# Stepwise mutation of a nanobody against a Roadblock/LAMTOR2 domain-containing protein

An arginine is the most distinctive residue of this site: a long, positively charged side chain among glycines, a proline and small polar residues. It belongs to a Roadblock/LAMTOR2 domain-containing protein from a Planctomycetota bacterium, and the sequence used may be only one domain of it. The binder was a nanobody of 123 residues. The structures and the verdicts on binding were all computed from predicted models; nothing was measured.

Target sequence: MPAKSPEDIIQALYDAAQNGLRVSVVSGGGGGDASEATLLALLALMMPGVPEHRVGTVGTTPQQITFSGPTKFIIVQNIAKEEYLEVSFDGGSTYMVVISGGQIALPCRITGLYVRSSVGSSGYEILATV

Starting nanobody: QVQLQESGGGLVQAGGSLRLSCTTSGLTSSIGTLSWFRQAPGEEREFVGAILLDSDYTDYADSVKGRFTISRDNAKNTFYLQMNSLKTEDTAVYYCAALKLGGDIYTKDYDYWGQGTQVTVSS

Folding the sequences together gives this model.
Amino acid sequence: MPAKSPEDIIQALYDAAQNGLRVSVVSGGGGGDASEATLLALLALMMPGVPEHRVGTVGTTPQQITFSGPTKFIIVQNIAKEEYLEVSFDGGSTYMVVISGGQIALPCRITGLYVRSSVGSSGYEILATV
Amino acid sequence: QVQLQESGGGLVQAGGSLRLSCTTSGLTSSIGTLSWFRQAPGEEREFVGAILLDSDYTDYADSVKGRFTISRDNAKNTFYLQMNSLKTEDTAVYYCAALKLGGDIYTKDYDYWGQGTQVTVSS
């Protein structure tokens, strides 16, 4: 699965901040400046939040994992030794695979997600800042 | 099937109050958020406020914070937007919307939308 680009991360952070934080970028360059994009992503990752931690196991039946409010950043880790974890950000309609021992990490403004195992049972560990 | 229907719009004097209703049907457990949006003529649709169904957490756009309140009545399958201290700039078509769990609650890409109800605030 391809990793999210720095530009995708920054767009998600701008979307998350639209209600309270506005950032003007005055540098006018054609084409992307990778170091500016990296700085904006790092700034957004430093936004304070209250950590919420979810850990457990899941079979092939999807399980909802919810948070107390909109997230700022999440890490979803598959802690199973062999099984694949599947994660949905669209109400359980489509799933992204997280291989054994793998993880995804992204800034996002969500209230929960679905997890399931591709087969059998998988373990998950989720850290979110809210 | 998820269906949303707004009601309660109308003409109101500046400084007045109005309560909008959104009647919902067919909500599944995969719906995590109900929200209000509004769109004035010639402008893009904008977020007004949201309620998270699992926790009842609410949030509002800065322009309406302190004046608007979202609540719901699960027995009637209805959620509300109470609008107080209305201003002429609140004039818009108001939409209710529903978002599947995992979606970004602050973007304009909600999964299900109502038809809209007009609110007109006169000076």
């Amino acid at each position: 699965m391809p990793a999210k680009s720095p530009e995708d991360i920054i767009q998600a952070l701008y979307d998350a901040a639209q209600n309270g934080l506005r950032v003007s970028v005055v540098s006018g360059g054609g084409g992307g400046d990778a170091s500016e994009a990296t700085l904006l992503a790092l700034l957004a990752l430093m936004m304070p939040g209250v950590p919420e931690h979810r850990v457990g196991t899941v079979g092939t039946t999807p399980q909802q994992i919810t948070f107390s409010g909109p997230t700022k950043f999440i890490i979803v880790q598959n802690i199973a030794k062999e099984e694949y974890l599947e994660v949905s950000f669209d109400g359980g309609s489509t799933y992204m695979v997280v291989i054994s021992g793998g993880q995804i990490a992204l800034p996002c403004r969500i209230t929960g997600l679905y997890v399931r195992s591709s087969v059998g049972s998988s373990g998950y560990e989720i850290l979110a800042t809210v | 099937q998820v269906q949303l229907q707004e009601s309660g719009g109308g003409l109101v004097q500046a400084g007045g109050s109005l309560r909008l209703s959104c009647t919902t049907s067919g909500l599944t457990s995969s719906i995590g958020t109900l929200s209000w949006f509004r769109q004035a003529p010639g402008e893009e649709r904008e977020f007004v406020g949201a309620i998270l169904l699992d926790s009842d957490y609410t949030d509002y756009a800065d322009s309406v914070k302190g004046r608007f309140t979202i609540s719901r009545d699960n027995a009637k399958n209805t959620f509300y937007l109470q609008m107080n201290s209305l201003k002429t700039e609140d004039t818009a078509v108001y939409y209710c919307a529903a978002l599947k769990l995992g979606g970004d609650i602050y973007t304009k890409d909600y999964d299900y939308w109502g038809q809209g109800t007009q609110v007109t605030v006169s000076s």

Both chains are numbered sequentially, so the nanobody numbers do not follow an antibody scheme.

The arginine is target Arg109. In the starting model, binder Asp104 formed a salt bridge with it and binder Tyr106 packed against it. Binder Leu101 sat in a pocket of target Gln64, Thr66, Gly112, Leu113 and Tyr114. The third binder loop (CDR3) also ran along the target backbone, with hydrogen bonds between the chains at Leu101, Gly102, Gly103 and Ile105. The first two loops (CDR1 and CDR2) covered the edges, near target Gly91 and the stretch from Ser68 to Pro70. In each round, mutations were made to the current lead, which at first was the starting nanobody.

## Round 1: isoleucine 105 to threonine

This round changed isoleucine 105 to threonine, in CDR3. Ile105 packed on target Pro70, and its backbone hydrogen-bonded with the backbone of Arg109.

The binder with threonine 105 was predicted to bind the target far less avidly than the current lead, which stayed unchanged. The model no longer placed the mutant on the site with any confidence. Threonine is smaller and more polar than isoleucine, so weaker apolar contact with Pro70 is a likely reason.

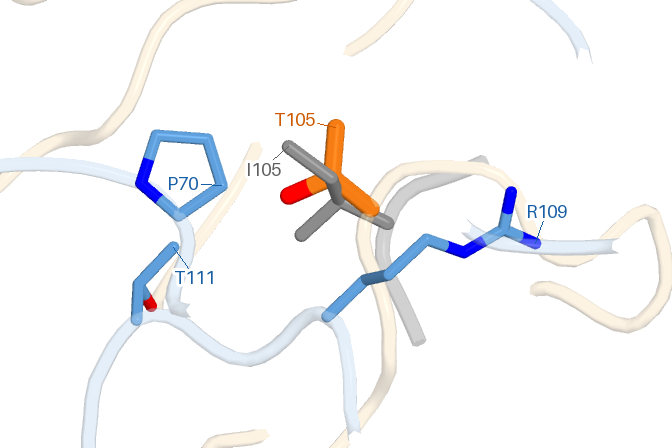
Isoleucine 105 to threonine, laid onto the earlier design's pose, with the old side chain in gray, the new one in orange and target Pro70, Arg109 and Thr111 in blue. Dashes in these pictures mark polar contacts in a single prediction; the description keeps to bonds found in a majority of the models.

## Round 2: threonine 33 to serine, isoleucine 105 to asparagine

Two mutations were made together: threonine 33 to serine in CDR1, and isoleucine 105 to asparagine. Thr33 only grazed target Thr111, while Ile105 held the contacts with Pro70 and Arg109 described above.

The predicted effect on affinity was strongly detrimental, and the lead was kept. No trustworthy placement remained for either new residue. Asparagine is polar where isoleucine had met a proline, which may explain much of the loss, though the pair was not separated.

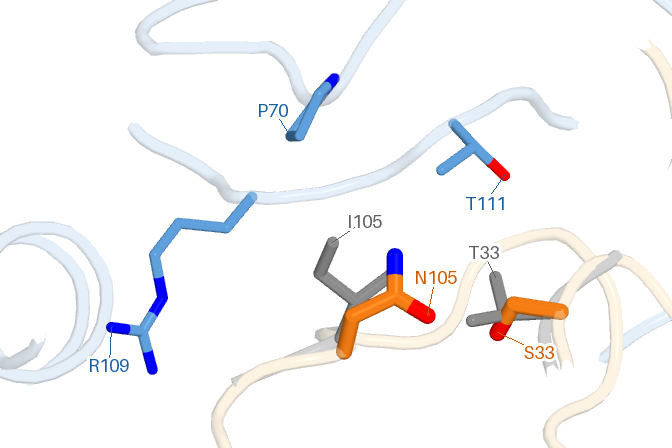
Isoleucine 105 to asparagine and threonine 33 to serine, laid onto the earlier design's pose near target Pro70, Arg109 and Thr111.

## Round 3: glycine 103 to valine, aspartate 104 to leucine

Glycine 103 became valine and aspartate 104 became leucine, neighbors in CDR3. Gly103 paired through its backbone with target Phe89. Asp104 packed on Arg109 and formed the salt bridge with it.

Honestly, the double mutant looked like a large step backward in the prediction, and neither mutation was carried forward. The predicted complex lost its definition. Leucine has no charge to offer Arg109, a plausible cause, but valine's added bulk at a former glycine could have contributed as well.

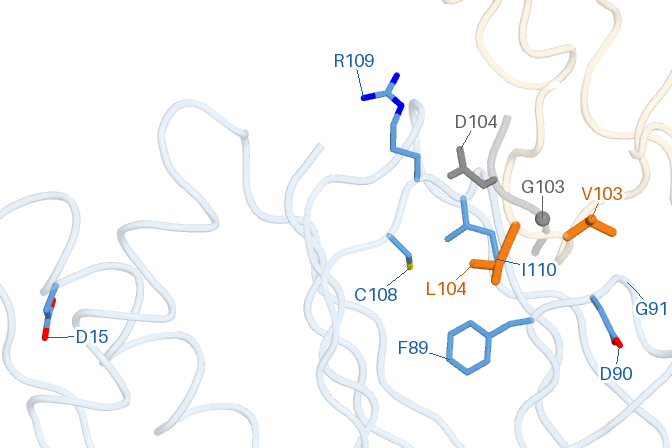
Aspartate 104 to leucine and glycine 103 to valine, beside target Phe89, Asp90, Gly91 and Arg109.

## Round 4: leucine 101 to phenylalanine, tyrosine 106 to glycine

Here leucine 101 was changed to phenylalanine and tyrosine 106 to glycine. Leu101 filled the pocket formed by target Gln64, Thr66, Gly112, Leu113 and Tyr114, and its backbone paired with that of Gly91. Tyr106 packed on Arg109.

With both mutations, the binder was expected to bind far less avidly than the current lead, which remained in place. Neither residue could be assigned dependable contacts. Phenylalanine is bulkier than leucine, and glycine has no side chain to lay against Arg109; either change could be responsible.

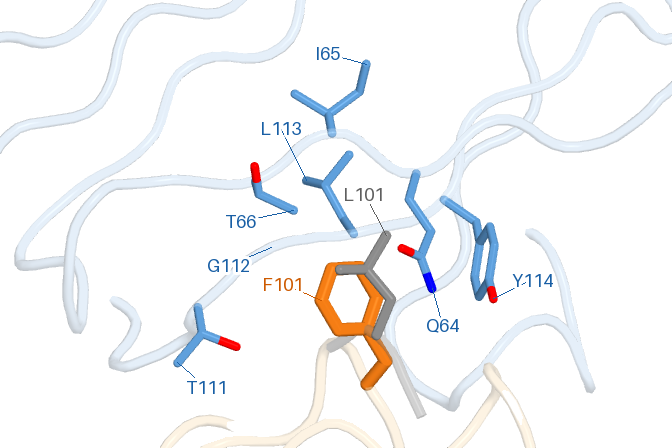
Leucine 101 to phenylalanine, among target Gln64, Thr66, Gly112, Leu113 and Tyr114.

## Round 5: leucine 101 to tryptophan, isoleucine 105 to aspartate

Leucine 101 was changed again, this time to tryptophan, alongside isoleucine 105 to aspartate. The old residues were the pocket-filling leucine and the isoleucine resting on target Pro70.

Effect on affinity, as predicted: heavily detrimental, so the lead did not change. The interface could not be modelled reliably. Tryptophan is much larger than leucine, and aspartate puts a charge where an apolar side chain had been. Both are reasonable suspects, and the round cannot divide the blame.

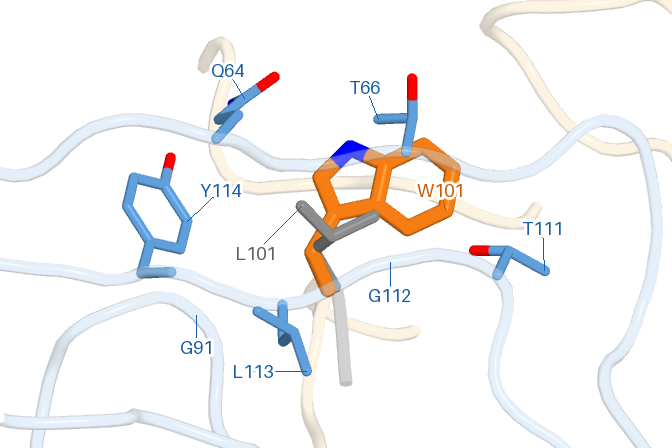
Leucine 101 to tryptophan, laid onto the earlier design's pose near target Gln64, Thr66, Gly112, Leu113 and Tyr114.

## Round 6: serine 29 to asparagine, leucine 52 to methionine

This round joined serine 29 to asparagine in CDR1 with leucine 52 to methionine in CDR2. Ser29 made a hydrogen bond to target Gln64 through its own backbone, and Leu52 packed on target Gly69 and Thr111.

Honestly, this pair looked like an improvement by prediction, and both mutations were carried into the new lead. Asn29 kept the same backbone hydrogen bond. Met52 still touched Gly69 and Thr111 and now reached Pro70 too. Methionine's longer, flexible, apolar side chain may account for that extra contact, but the gain belongs to the pair.

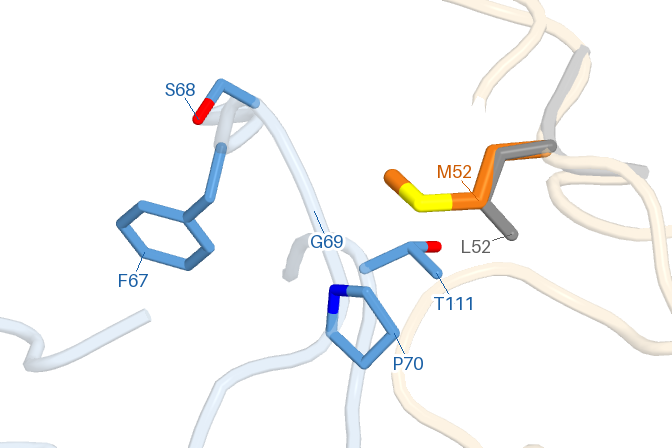
Leucine 52 to methionine, over target Ser68, Gly69, Pro70 and Thr111.

## Round 7: tyrosine 57 to glutamate, glycine 102 to alanine

Tyrosine 57 in CDR2 was mutated to glutamate, and glycine 102 in CDR3 to alanine. Tyr57 packed on target Gly69 and Pro70. Gly102 paired backbone to backbone with target Gly112.

The resulting binder was predicted to hold the target far less avidly than the current lead, so neither mutation was kept. The modelled pose became unreliable. Glutamate swaps an aromatic ring for a negative charge beside a proline, a likely handicap, while the added methyl of alanine 102 may also have mattered.

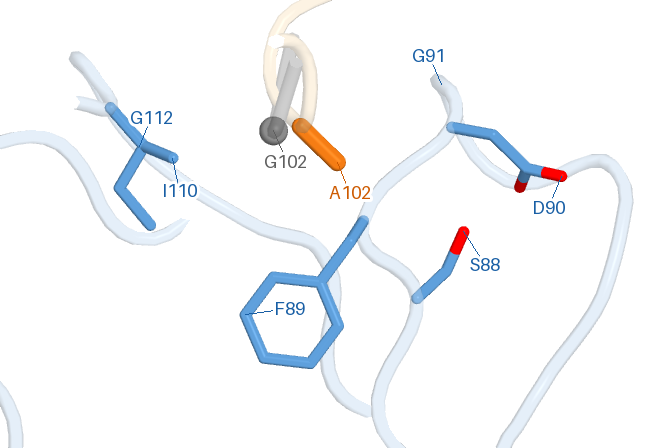
Glycine 102 to alanine, laid onto the earlier design's pose near target Phe89, Gly91 and Gly112.

## Round 8: asparagine 29 to tyrosine

Only asparagine 29 was mutated, to tyrosine. Its one listed contact was the backbone hydrogen bond to target Gln64.

The predicted effect on affinity was detrimental, though not drastically so, and asparagine 29 stayed. Tyr29 kept the backbone bond to Gln64, gained another to Tyr114, and packed on both residues. On contacts alone this should have helped, so they do not explain the result.

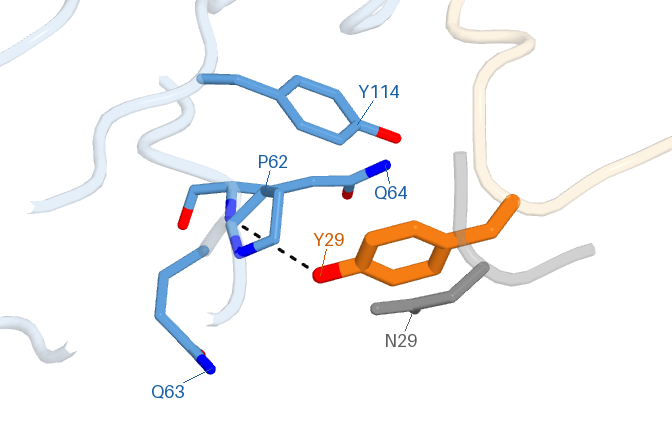
Asparagine 29 to tyrosine, beside target Gln64 and Tyr114.

## Round 9: glycine 102 to isoleucine, glycine 103 to glutamine

Both CDR3 glycines were replaced: glycine 102 by isoleucine and glycine 103 by glutamine. Each had paired through its backbone, Gly102 with target Gly112 and Gly103 with target Phe89.

Honestly, the double mutant looked like a big step backward in the modelled ranking, and the glycines were retained. The model gave no clear position for the altered loop. Side chains added where two backbones run close together may have crowded them, although the round does not show which was worse.

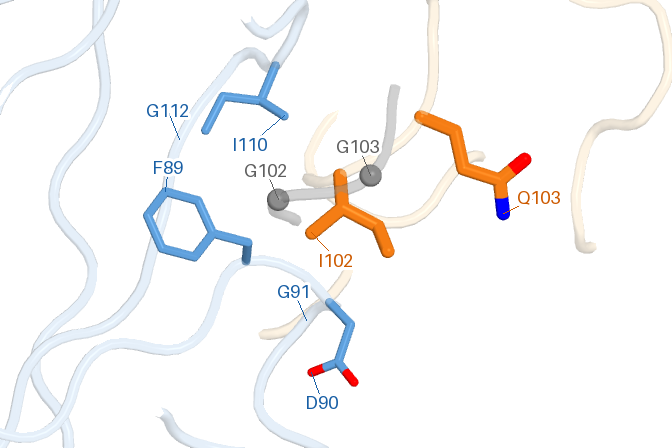
Glycine 102 to isoleucine and glycine 103 to glutamine, facing target Phe89, Gly91 and Gly112.

## Round 10: serine 55 to asparagine

Serine 55 in CDR2 was mutated to asparagine. In the lead of this round, Ser55 made only slight contact with target Ser68.

The binder with asparagine 55 was predicted to bind more avidly than the current lead, and it became the new one. Asn55 formed a side-chain hydrogen bond to the backbone of Ser68, and nearby Met52 began to pack on Ser68 as well. Asparagine is longer than serine and still polar, which probably let it reach. As the only mutation made, it can take the credit.

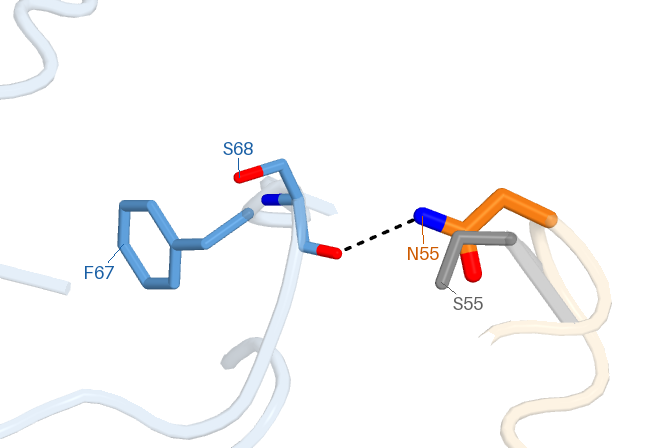
Serine 55 to asparagine, next to target Phe67 and Ser68.

## Round 11: serine 30 to asparagine, tyrosine 57 to tryptophan

Serine 30 in CDR1 was changed to asparagine and tyrosine 57 to tryptophan. Ser30 packed on target Gly91, and Tyr57 on Gly69 and Pro70.

Effect on affinity, by prediction: beneficial, and both mutations joined the lead. Asn30 made a side-chain hydrogen bond to the backbone of Gly91 and packed on Gly91 and Tyr114. Trp57 touched only Pro70. Some contacts disappeared: Asp54 with Thr66 (packing only), Leu101 with Leu113, and the Gly103 backbone pairing with Phe89. The new hydrogen bond is the likeliest compensation, but the two mutations were not tested apart.

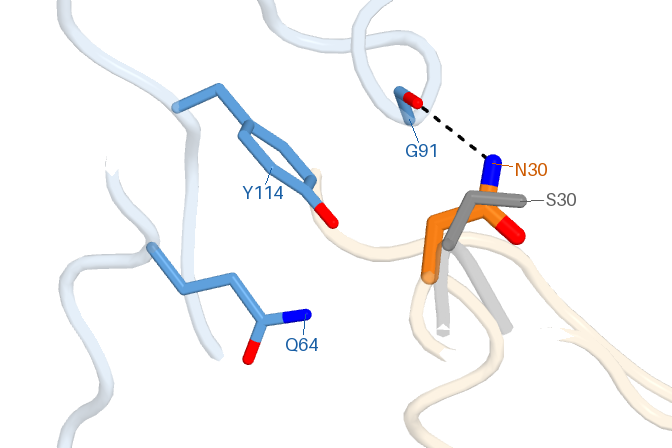
Serine 30 to asparagine, near target Gln64, Gly91 and Tyr114.

## Round 12: asparagine 55 to aspartate, tryptophan 57 to phenylalanine

In CDR2, asparagine 55 became aspartate and tryptophan 57 became phenylalanine. Asn55 held the backbone of target Ser68 by its side chain, and Trp57 packed on Pro70.

Honestly, this version looked like a major step backward by prediction, and the lead was left alone. Confidence in the pose collapsed. Aspartate is close to asparagine in size but negatively charged, so it may not replace the bond to Ser68. The change at position 57 could also have contributed.

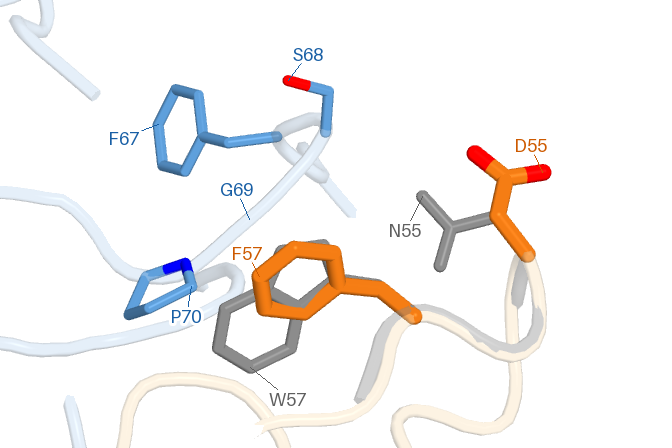
Asparagine 55 to aspartate and tryptophan 57 to phenylalanine, laid onto the earlier design's pose near target Ser68, Gly69 and Pro70.

## Round 13: asparagine 30 to tyrosine, tryptophan 57 to phenylalanine

Asparagine 30 was mutated to tyrosine, again with tryptophan 57 to phenylalanine. Asn30 bonded to the backbone of target Gly91 and packed on Gly91 and Tyr114; Trp57 packed on Pro70.

This binder was predicted to bind far less avidly than the current lead, which was retained. Tyr30 still packed on Gly91 and Tyr114 but lost the hydrogen bond. Phe57 touched Gly69 as well as Pro70, and contacts returned from Asp54 to Thr66, Lys100 to Ser93 and Leu101 to Leu113. The lost bond may matter, yet the contacts do not account for so large a drop.

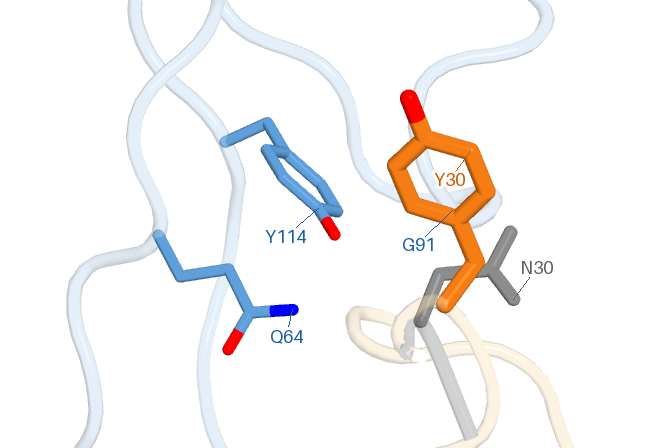
Asparagine 30 to tyrosine, beside target Gln64, Gly91 and Tyr114.

## Round 14: asparagine 30 to serine, leucine 101 to proline

Asparagine 30 was returned to serine, and leucine 101 was changed to proline. Asn30 made the contacts just described. Leu101 packed on target Gln64, Thr66, Gly112 and Tyr114 and paired through its backbone with Gly91.

The predicted effect on affinity was severely detrimental, and the lead stood. The binder could no longer be positioned with assurance. Proline makes the backbone more rigid and is a poor fit for a strand-like pairing, so it is the stronger suspect, though serine 30 was never tried without it in this lead.

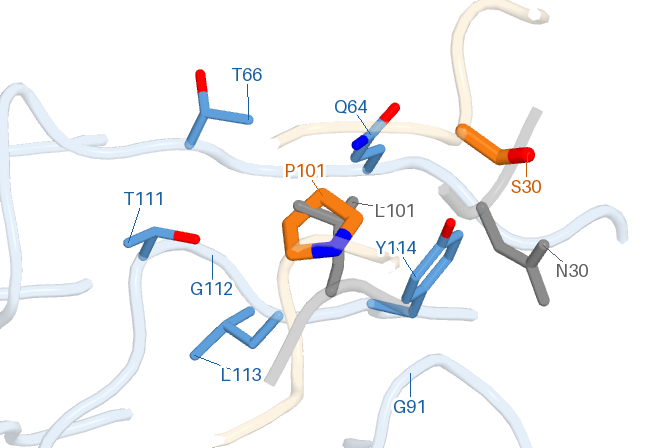
Leucine 101 to proline and asparagine 30 to serine, near target Gln64, Thr66, Gly91, Gly112 and Tyr114.

## Round 15: asparagine 30 to leucine, tyrosine 106 to aspartate

Asparagine 30 became leucine and tyrosine 106 became aspartate. Asn30 bonded to and packed on target Gly91, also touching Tyr114, while Tyr106 packed on Pro70 and Arg109.

Honestly, the pair looked like a large step backward in the prediction, and neither mutation was adopted. Leu30 kept the packing but not the hydrogen bond, which an apolar side chain cannot make. Asp106 formed a salt bridge with Arg109, while Asp104 lost its own: the charge contact had moved, not multiplied. Met52 also left Ser68, although a few small contacts appeared elsewhere.

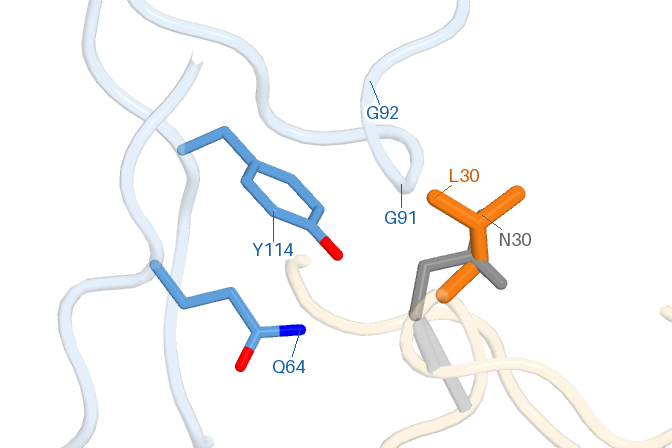
Asparagine 30 to leucine, near target Gln64, Gly91 and Tyr114.

## The best design

The lead from round 11 remained the best overall, and was predicted to bind far better than the starting nanobody. It carries asparagine 29, asparagine 30, methionine 52, asparagine 55 and tryptophan 57.

Final nanobody: QVQLQESGGGLVQAGGSLRLSCTTSGLTNNIGTLSWFRQAPGEEREFVGAIMLDNDWTDYADSVKGRFTISRDNAKNTFYLQMNSLKTEDTAVYYCAALKLGGDIYTKDYDYWGQGTQVTVSS

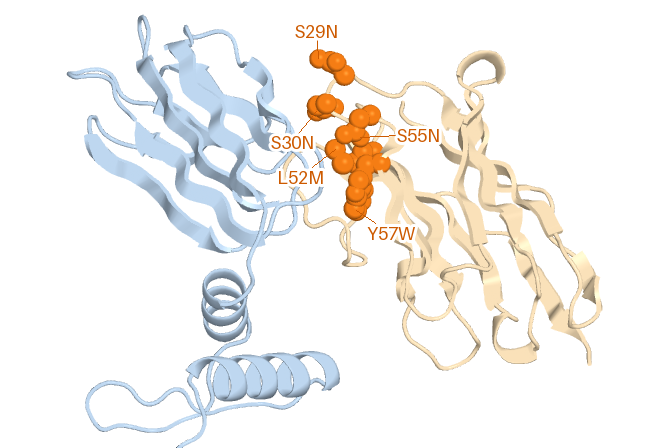
The whole final complex, with the target in pale blue, the binder in pale orange and the side chains that differ from the start as orange spheres.

## What this target wants from a binder

The predictions favor a CDR3 that keeps its original character. Position 105 needs an apolar side chain against target Pro70: threonine alone was enough to spoil the model, and asparagine and aspartate failed in company. Position 101 appears to want leucine, since phenylalanine, tryptophan and proline all fared badly, each with a partner mutation. Glycines 102 and 103 are best left as they are, with the same reservation.

Target Arg109 calls for a negative charge at position 104 and, it seems, an aromatic side chain at 106. Moving the charge to 106 cost the contact at 104.

At the edges, the predictions favor side chains that can hydrogen-bond to the target backbone. Asparagine 55, facing Ser68, is the clearest case because it was tested alone; aspartate there is best avoided, though it was tried only alongside another change. Asparagine 30, facing Gly91, came with tryptophan 57, and every later replacement at 30 also had a partner. Position 57 seems to suit a large aromatic side chain over Pro70, with tryptophan in the best design and glutamate a doubtful choice. Methionine 52 adds apolar reach, but its value was not separated from that of asparagine 29. At position 29 itself, tyrosine gained contacts and still lost ground, a reminder that more contacts do not guarantee a better prediction.